Researcher: What stands out at this site is a tyrosine on the target, its ring open to a partner and flanked by valine, glutamine and leucine. The target is an RNA polymerase sigma-70 family factor from Eubacteriales, perhaps one domain of it. The binder is an 85-residue minibinder.

Target sequence: MGEELMLDNCLDKNTFCALINEKKEKLYRLAYMHVKNSDDALEIVQEAVYKAYLSYEKLKDLKTFNTWITRIVINCSIDYIRKRKRLVSLEENINSSEYSADNREDFIDLYKAIDKLKGNSKTIVILKYFEDLTINNIAEVLDCSVSKVKNALHKALKELRIELKEEEY

Starting binder: SIAEARDEIEIAAMSPGQRYAKADHKLGLVKLLNPDGEDDEDIRRFARIVERALGRGEVTRREMRAIARLHRRIMRAWLRRPASR

The two are predicted to dock like this:
Amino acid sequence: MGEELMLDNCLDKNTFCALINEKKEKLYRLAYMHVKNSDDALEIVQEAVYKAYLSYEKLKDLKTFNTWITRIVINCSIDYIRKRKRLVSLEENINSSEYSADNREDFIDLYKAIDKLKGNSKTIVILKYFEDLTINNIAEVLDCSVSKVKNALHKALKELRIELKEEEY
Amino acid sequence: SIAEARDEIEIAAMSPGQRYAKADHKLGLVKLLNPDGEDDEDIRRFARIVERALGRGEVTRREMRAIARLHRRIMRAWLRRPASR
């Protein structure tokens, strides 16, 4: 038993690791949807889990674990994207070399359309449709109003519809 | 590989102190997520390289390249391993 947990329903180390193991594929998918690169997504998950490990004792309610870890992964993903932009002005050339010859698959077109979304619109679409979060949960994760999430989602879906229609023809 | 090229760019931008901190961070995480890691050859090799470098007080760029490759392999294996029940 841990030596510091006496008052609350705080996580102990073993419970933290078990929850991370249960969610690791979802955390990886979330990172991958932001960076579209397997090795980068692994690095982001590693960073996010380590940051979570340094602070999990501060989590007061186990029911908030999912929202909490999701926020950390999103923040690590955004930080990684910002660092990559500063490091290489040639990122467009690097990304163009990763698609396959069979890129008529619906997933490839959808991934490309999502990747073109800006700021919170990309993250909101990922959270809503790939992580199955409610609008309220997304607002909590992003620390913004429900109305702001609804408006951003509406805008993002319009942009996706336009992009996907262009691919059709 | 593209991952190795990105490693080179990132490592070139790190100070010696940043390499030390990053290696220490990665070792802690590998041990946390792999409690039975002493049975895994990649984890033993990773730990030996990192612990030797930290003991000297510095992590060279060459060592950091090896650390990055092994860490990536270890984390991919961790991701593929079924959750314990």
């Amino acid at each position: 038993m841990g030596e510091e947990l006496m008052l609350d329903n705080c996580l102990d180390k073993n419970t933290f690791c078990a929850l991370i193991n249960e969610k690791k594929e979802k955390l990886y998918r979330l990172a991958y949807m932001h960076v579209k690169n397997s090795d980068d997504a692994l690095e982001i998950v590693q960073e996010a889990v380590y940051k979570a490990y340094l602070s999990y004792e501060k989590l007061k309610d186990l029911k908030t674990f999912n929202t909490w870890i999701t926020r950390i992964v999103i923040n690590c993903s955004i930080d990684y994207i910002r660092k990559r932009k500063r490091l290489v002005s040639l990122e467009e050339n690097i990304n163009s070399s990763e698609y396959s010859a069979d890129n008529r698959e619906d997933f490839i077109d959808l991934y490309k359309a999502i990747d073109k979304l800006k700021g919170n619109s990309k993250t909101i679409v990922i959270l809503k449709y790939f992580e199955d979060l409610t609008i309220n949960n997304i607002a909590e994760v992003l620390d913004c109003s429900v109305s702001k999430v609804k408006n951003a989602l509406h805008k993002a879906l319009k942009e996706l519809r336009i992009e996907l229609k262009e691919e059709e023809y | 590989s593209i991952a190795e090229a990105r490693d080179e760019i990132e490592i070139a931008a790190m100070s010696p102190g940043q390499r030390y901190a990053k290696a220490d961070h990665k070792l802690g995480l590998v041990k946390l997520l792999n409690p039975d890691g002493e049975d895994d050859e990649d984890i033993r090799r990773f730990a030996r390289i990192v612990e030797r470098a930290l003991g000297r007080g510095e992590v060279t760029r060459r060592e950091m390249r090896a650390i990055a490759r092994l860490h990536r392999r270890i984390m991919r294996a961790w991701l593929r391993r079924p959750a314990s029940r």

How does the starting binder meet that tyrosine?

Modeller: The tyrosine is the target's Tyr50, and the binder's His25 and Leu29, on helix 2, pack on it. On helix 4, the binder's Trp78 packs on the target's Ile20, Lys24 and Val45 and hydrogen-bonds to Asn21. Charge matters too: the target shows acids at Asp39, Asp40 and Glu43, and bases at Lys24, Lys83 and Arg84. The structures and the binding outcomes of all the mutants we discuss are computed, not measured.

Researcher: How would binding shift if the binder took on Glu10Arg/Leu79Ile, one edit on helix 1 and one on helix 4?

Modeller: It would probably strengthen, so this double mutant becomes the incumbent. The contacts don't explain why. Leu79 packs on the target's Lys24, Glu25, Tyr28 and Leu42, while Ile79 keeps only Lys24. Residue 10 hardly contacts the target either way, and the salt bridge from the binder's Lys22 to Glu43 is lost. Neither edit can be credited alone.

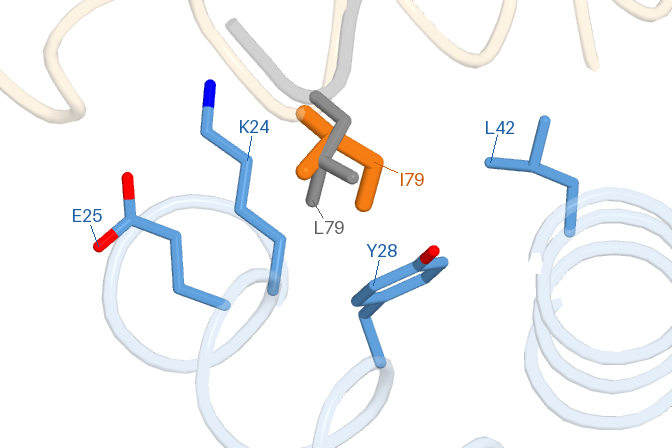
Leu79Ile on the binder, old side chain gray and new one orange, with the target's Lys24, Glu25, Tyr28 and Leu42 in blue. Each close-up shows one of several predicted models, with close polar atoms joined by dashes; the text follows the consensus of the predictions, so the two can differ.

Researcher: How does binding shift, if at all, with Leu29Phe/Arg72Ile/Arg76Lys?

Modeller: Predicted binding shifts sharply downward, and the incumbent stays. Leu29 had packed on the target's Gln46 and Val49, while Arg72 and Arg76 both formed salt bridges with Asp39. The model gives no reliable placement for the mutant, so its new contacts can't be read. Arg72Ile does remove a positive charge that faced an acid, which may contribute, but the three edits can't be separated.

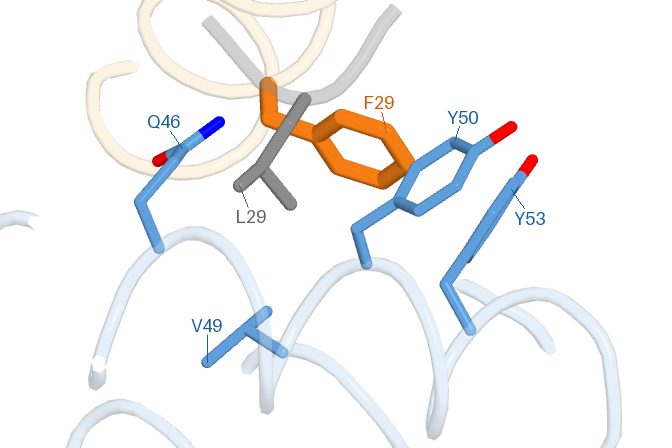
Leu29Phe on the binder, with the target's Gln46, Val49, Tyr50 and Tyr53.

Researcher: True or false: the Ile2Tyr mutant, edited near the start of helix 1, binds less tightly than the incumbent.

Modeller: True, by prediction it binds less tightly, and the incumbent stays. Ile2 has no steady contact with the target. Tyr2 gains some, packing on Asn37 and Asp40 and hydrogen-bonding to Asp40, but the whole pose shifts. Perhaps the larger side chain forces that shift; the added contacts alone would not suggest a loss.

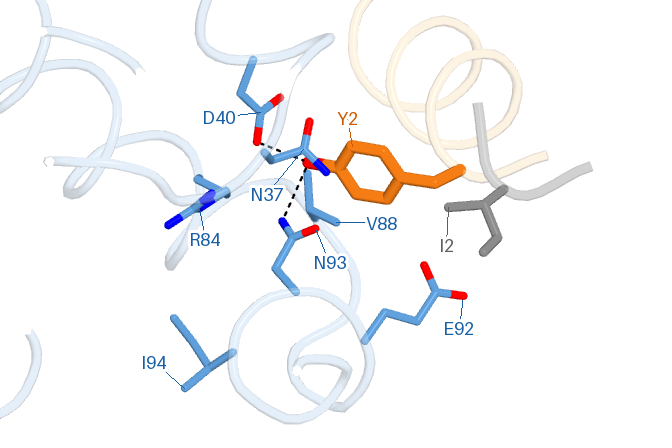
Ile2Tyr on the binder, with the target's Asn37, Asp40, Arg84, Val88, Glu92, Asn93 and Ile94.

Researcher: Does binding survive Arg6Ile/Met75Gln, on helices 1 and 4, intact?

Modeller: No, it is predicted to weaken greatly, and the incumbent stays. Arg6 had a salt bridge with the target's Asp40; Ile6 packs on Glu91 instead. Met75 packed on Gln46, and Gln75 touches Leu42 as well. Losing a charge pair may hurt, but the edits came together, so the share of each is unknown.

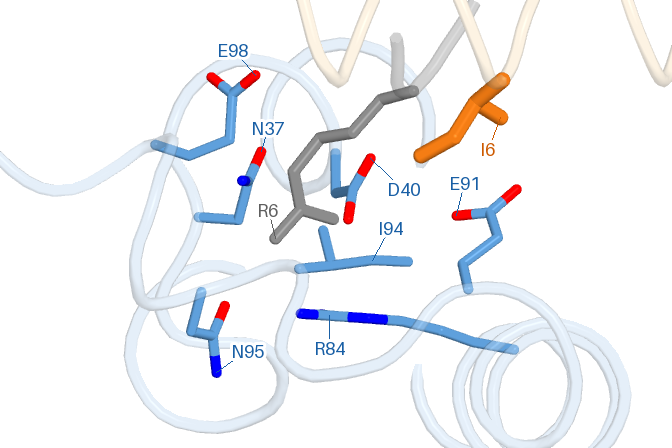
Arg6Ile on the binder, with the target's Asn37, Asp40, Arg84, Glu91, Ile94, Asn95 and Glu98.

Researcher: How does the His71Leu mutant, edited on helix 4, fare against the incumbent?

Modeller: It fares worse in the prediction, and the incumbent stays. Both His71 and Leu71 pack on the target's Gln46, and the binder's Arg6 now also packs on Arg84. Nothing in those contacts accounts for the drop.

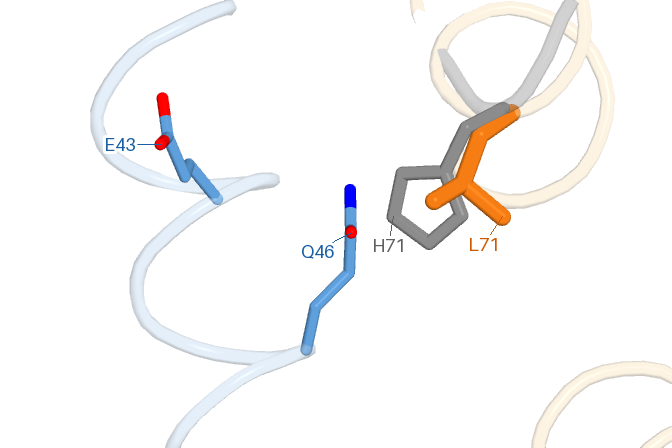
His71Leu on the binder, with the target's Glu43 and Gln46.

Researcher: Is the Ile79Tyr mutant a weaker or stronger partner for the target?

Modeller: Much weaker, the model suggests, and the incumbent stays. Ile79 packs on the target's Lys24. Tyr79 leaves it for Glu25, Tyr28 and Leu42, so it touches more residues and still does worse. The likely problem is size: a bulky ring where a compact aliphatic side chain sat.

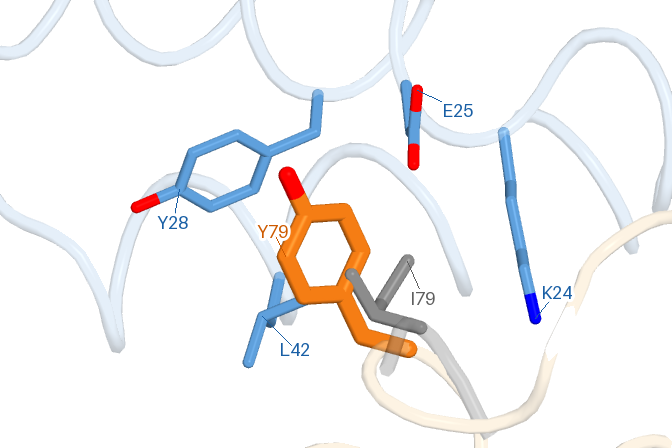
Ile79Tyr on the binder, with the target's Lys24, Glu25, Tyr28 and Leu42.

Researcher: How would binding shift if the binder took on Arg81Trp, in the loop after helix 4?

Modeller: It would likely weaken greatly, so the incumbent stays. The backbone of residue 81 hydrogen-bonds to the target's Lys24 before and after. The edit even removes a positive charge close to that lysine, so the contacts don't explain the loss.

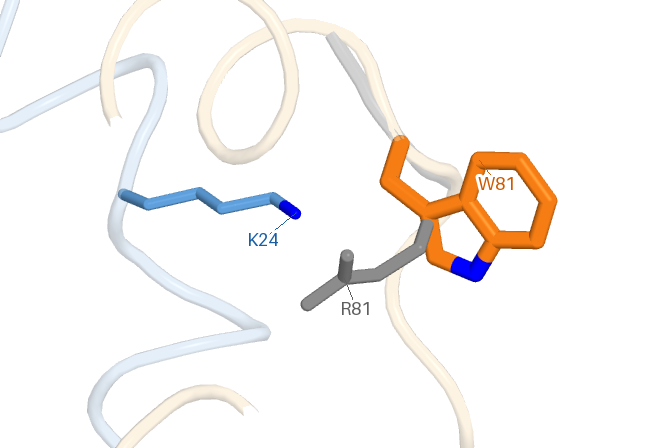
Arg81Trp on the binder, with the target's Lys24.

Researcher: And with His25Tyr, on helix 2, how does binding shift, if at all?

Modeller: Predicted binding shifts far downward, and the incumbent stays. His25 packs on the target's Tyr50 and hydrogen-bonds to it. Tyr25 still packs there, but its hydrogen bond goes to Gln46. Losing the polar link to Tyr50 may be part of the cost.

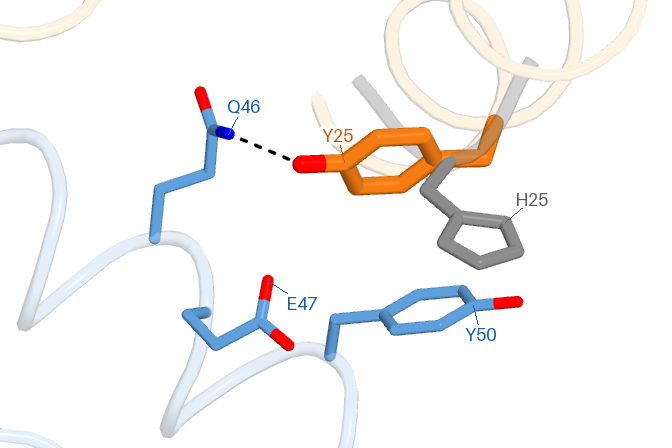
His25Tyr on the binder, with the target's Gln46, Glu47 and Tyr50.

Researcher: True or false: the Met75Phe mutant binds less tightly than the incumbent.

Modeller: False; it is predicted to bind more tightly, and it becomes the incumbent. Met75 packs only on the target's Gln46, while Phe75 also covers Val45 and Val49. A large, nonpolar ring probably suits that greasy patch. Elsewhere, the binder's Arg76 gains a salt bridge with Glu43, and His71 a hydrogen bond to Gln46.

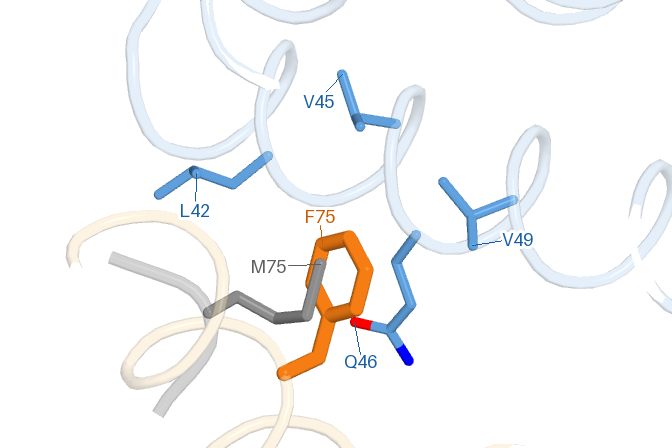
Met75Phe on the binder, with the target's Leu42, Val45, Gln46 and Val49.

Researcher: Does binding survive Ile2Leu intact?

Modeller: Yes, the prediction leaves it about level, and the incumbent stays. Ile2 only grazes the target's Tyr80 and Val88, whereas Leu2 packs on Tyr80, Arg84 and Leu87. The two side chains match in size and greasiness, which may be why so little changes.

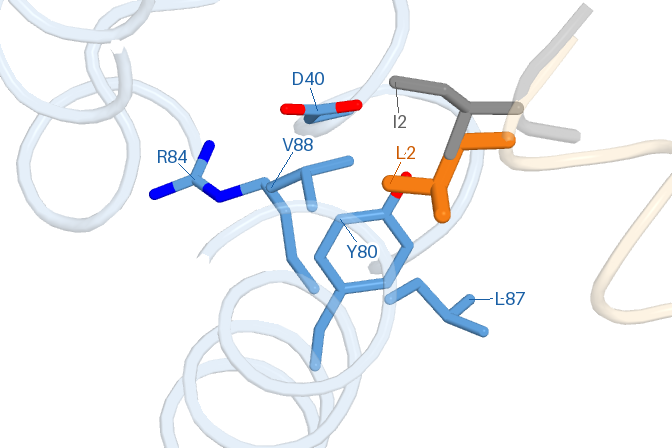
Ile2Leu on the binder, with the target's Asp40, Tyr80, Arg84, Leu87 and Val88.

Researcher: How does the Arg6Ala mutant fare against the incumbent?

Modeller: About equally, by prediction, and the incumbent stays. Arg6 now packs on the target's Tyr80 and no longer pairs with Asp40. Ala6 has no steady contact at all, so the arginine's contact is probably worth little here.

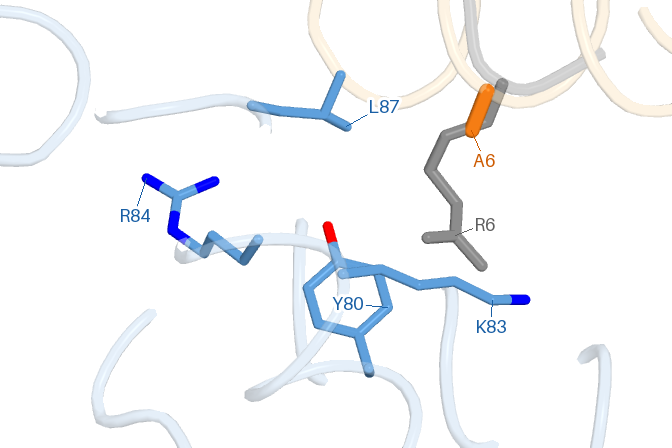
Arg6Ala on the binder, with the target's Tyr80, Lys83, Arg84 and Leu87.

Researcher: Is the Phe75Tyr mutant a weaker or stronger partner for the target?

Modeller: Weaker, the model suggests, and the incumbent stays. Tyr75 keeps the target's Gln46 and Val49 but loses Val45. The binder's Arg76 also loses its salt bridge with Glu43, though Arg10 gains one there. The added hydroxyl probably makes the ring too polar for the valines.

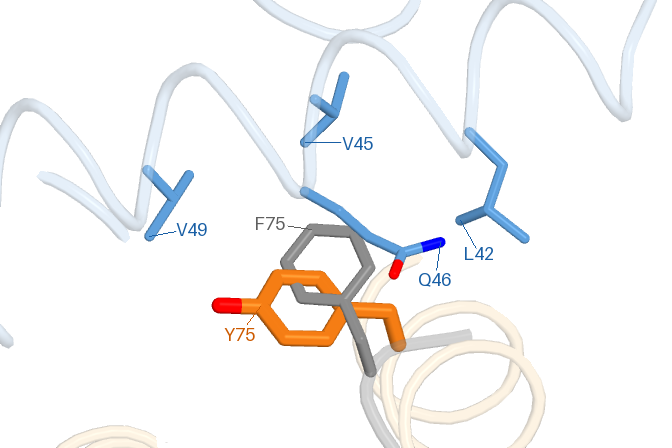
Phe75Tyr on the binder, with the target's Leu42, Val45, Gln46 and Val49.

Researcher: How would binding shift if the binder took on Phe75Leu/Arg81Lys?

Modeller: It would likely weaken greatly, so the incumbent stays. Leu75 packs on the target's Leu42 and Gln46 but touches neither valine, and the pose shifts. Lys81 keeps the backbone hydrogen bond to Lys24. The binder's Arg6 and Arg10 even gain salt bridges with Asp40. Losing the aromatic ring probably matters, though the pair can't be split.

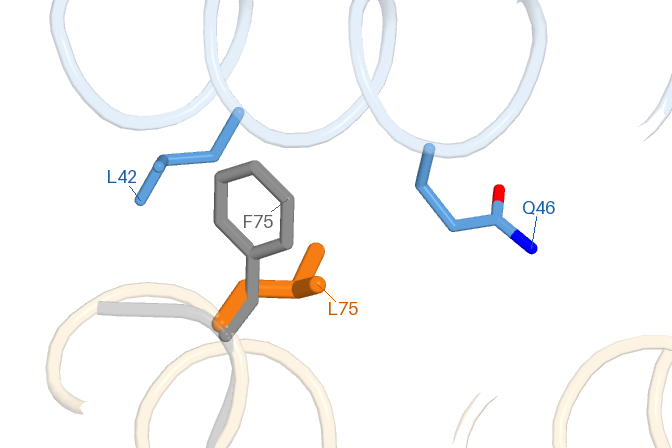
Phe75Leu on the binder, the old binder laid onto the new pose, with the target's Leu42 and Gln46.

Researcher: How does binding shift, if at all, with Lys26Leu on helix 2?

Modeller: Predicted binding shifts upward, and this mutant becomes the incumbent. Lys26 and Leu26 both pack on the target's Tyr50, so the contact list barely changes. A nonpolar side chain probably suits that ring better than a charged one.

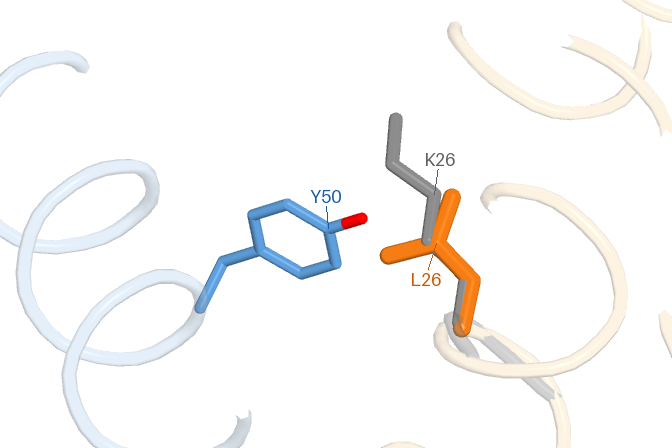
Lys26Leu on the binder, with the target's Tyr50.

Researcher: True or false: the Leu29Ile/Phe75His mutant binds less tightly than the incumbent.

Modeller: True, it is predicted to bind less tightly, and the incumbent stays. Ile29 keeps the target's Tyr50 and Tyr53 but drops Val49. His75 hydrogen-bonds to the backbone of Leu42 and Gln46, yet loses Val49, and the binder's Arg76 loses its salt bridge with Glu43. A more polar ring probably fits this greasy patch poorly, but Leu29Ile may share the blame.

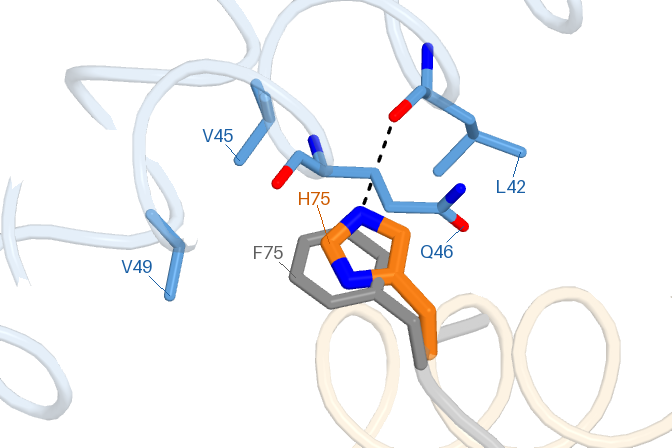
Phe75His on the binder, with the target's Leu42, Val45, Gln46 and Val49.

Researcher: Does binding survive Arg6Leu/His71Leu/Ile79Leu intact?

Modeller: Yes, and it is predicted to improve, making this triple mutant the incumbent. Leu6 packs on the target's Tyr80 and Leu87, as Arg6 did. Leu71 keeps Gln46 but gives up a hydrogen bond to it. Leu79 holds Lys24 and regains Tyr28. A nonpolar residue 6 may suit its greasy neighbours, but no single edit can be credited, and His71Leu alone looked worse in an earlier background.

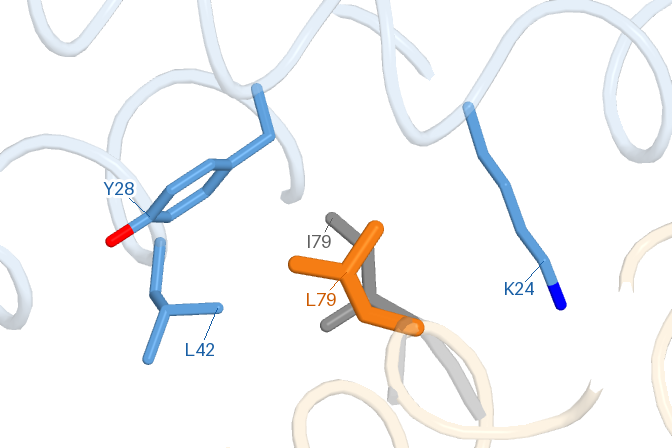
Ile79Leu on the binder, the old binder laid onto the new pose, with the target's Lys24, Tyr28 and Leu42.

Researcher: Which design is best overall, and how does it compare with the start?

Modeller: That triple mutant is the overall best, and its predicted binding is far better than the starting design's. It differs from the start by Arg6Leu, Glu10Arg, Lys26Leu, His71Leu and Met75Phe; residue 79 is leucine again.

Final binder: SIAEALDEIRIAAMSPGQRYAKADHLLGLVKLLNPDGEDDEDIRRFARIVERALGRGEVTRREMRAIARLLRRIFRAWLRRPASR

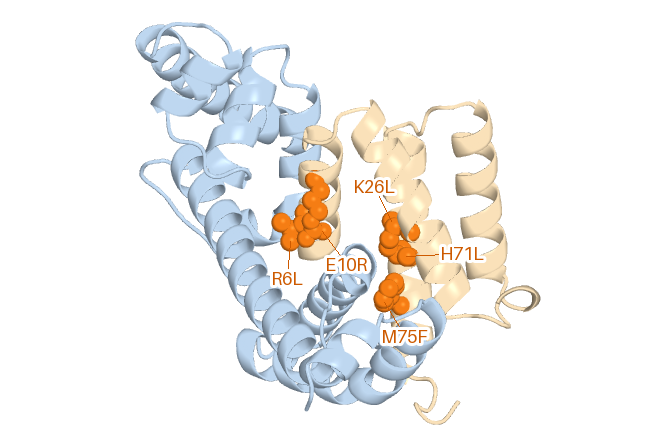
The whole final complex, target pale blue and binder pale orange, with the side chains that differ from the start as orange spheres.

Researcher: So what does this target want from a binder?

Modeller: The predictions favor a greasy core edged with charge. Position 75 has the clearest lesson: phenylalanine over the target's Val45, Gln46 and Val49. Methionine and tyrosine look weaker there, and glutamine, leucine and histidine appeared only in losing pairs. Around Tyr50, they favor leucine at 26 and histidine, not tyrosine, at 25. Leucine at 29 is a sensible default, since its replacements were tried only alongside other edits.

Position 79 wants a compact aliphatic side chain beside Lys24, not tyrosine. Trp78 keeps its contacts with Ile20, Asn21 and Lys24 in the best design and was never varied. At 72 and 76, arginines can pair with Asp39 and Glu43; replacing both came only within a failing trio, so keeping them is prudent rather than proven.

At the edge, position 2 accepts isoleucine or leucine but not tyrosine. Position 6 looks tolerant: alanine costs little, and leucine belongs to the best design, though isoleucine appeared only in a losing pair. Position 71 stays unsettled. Avoid tryptophan at 81, polar groups facing the valines, and judging an edit by how many residues it touches: several losing mutants gained contacts.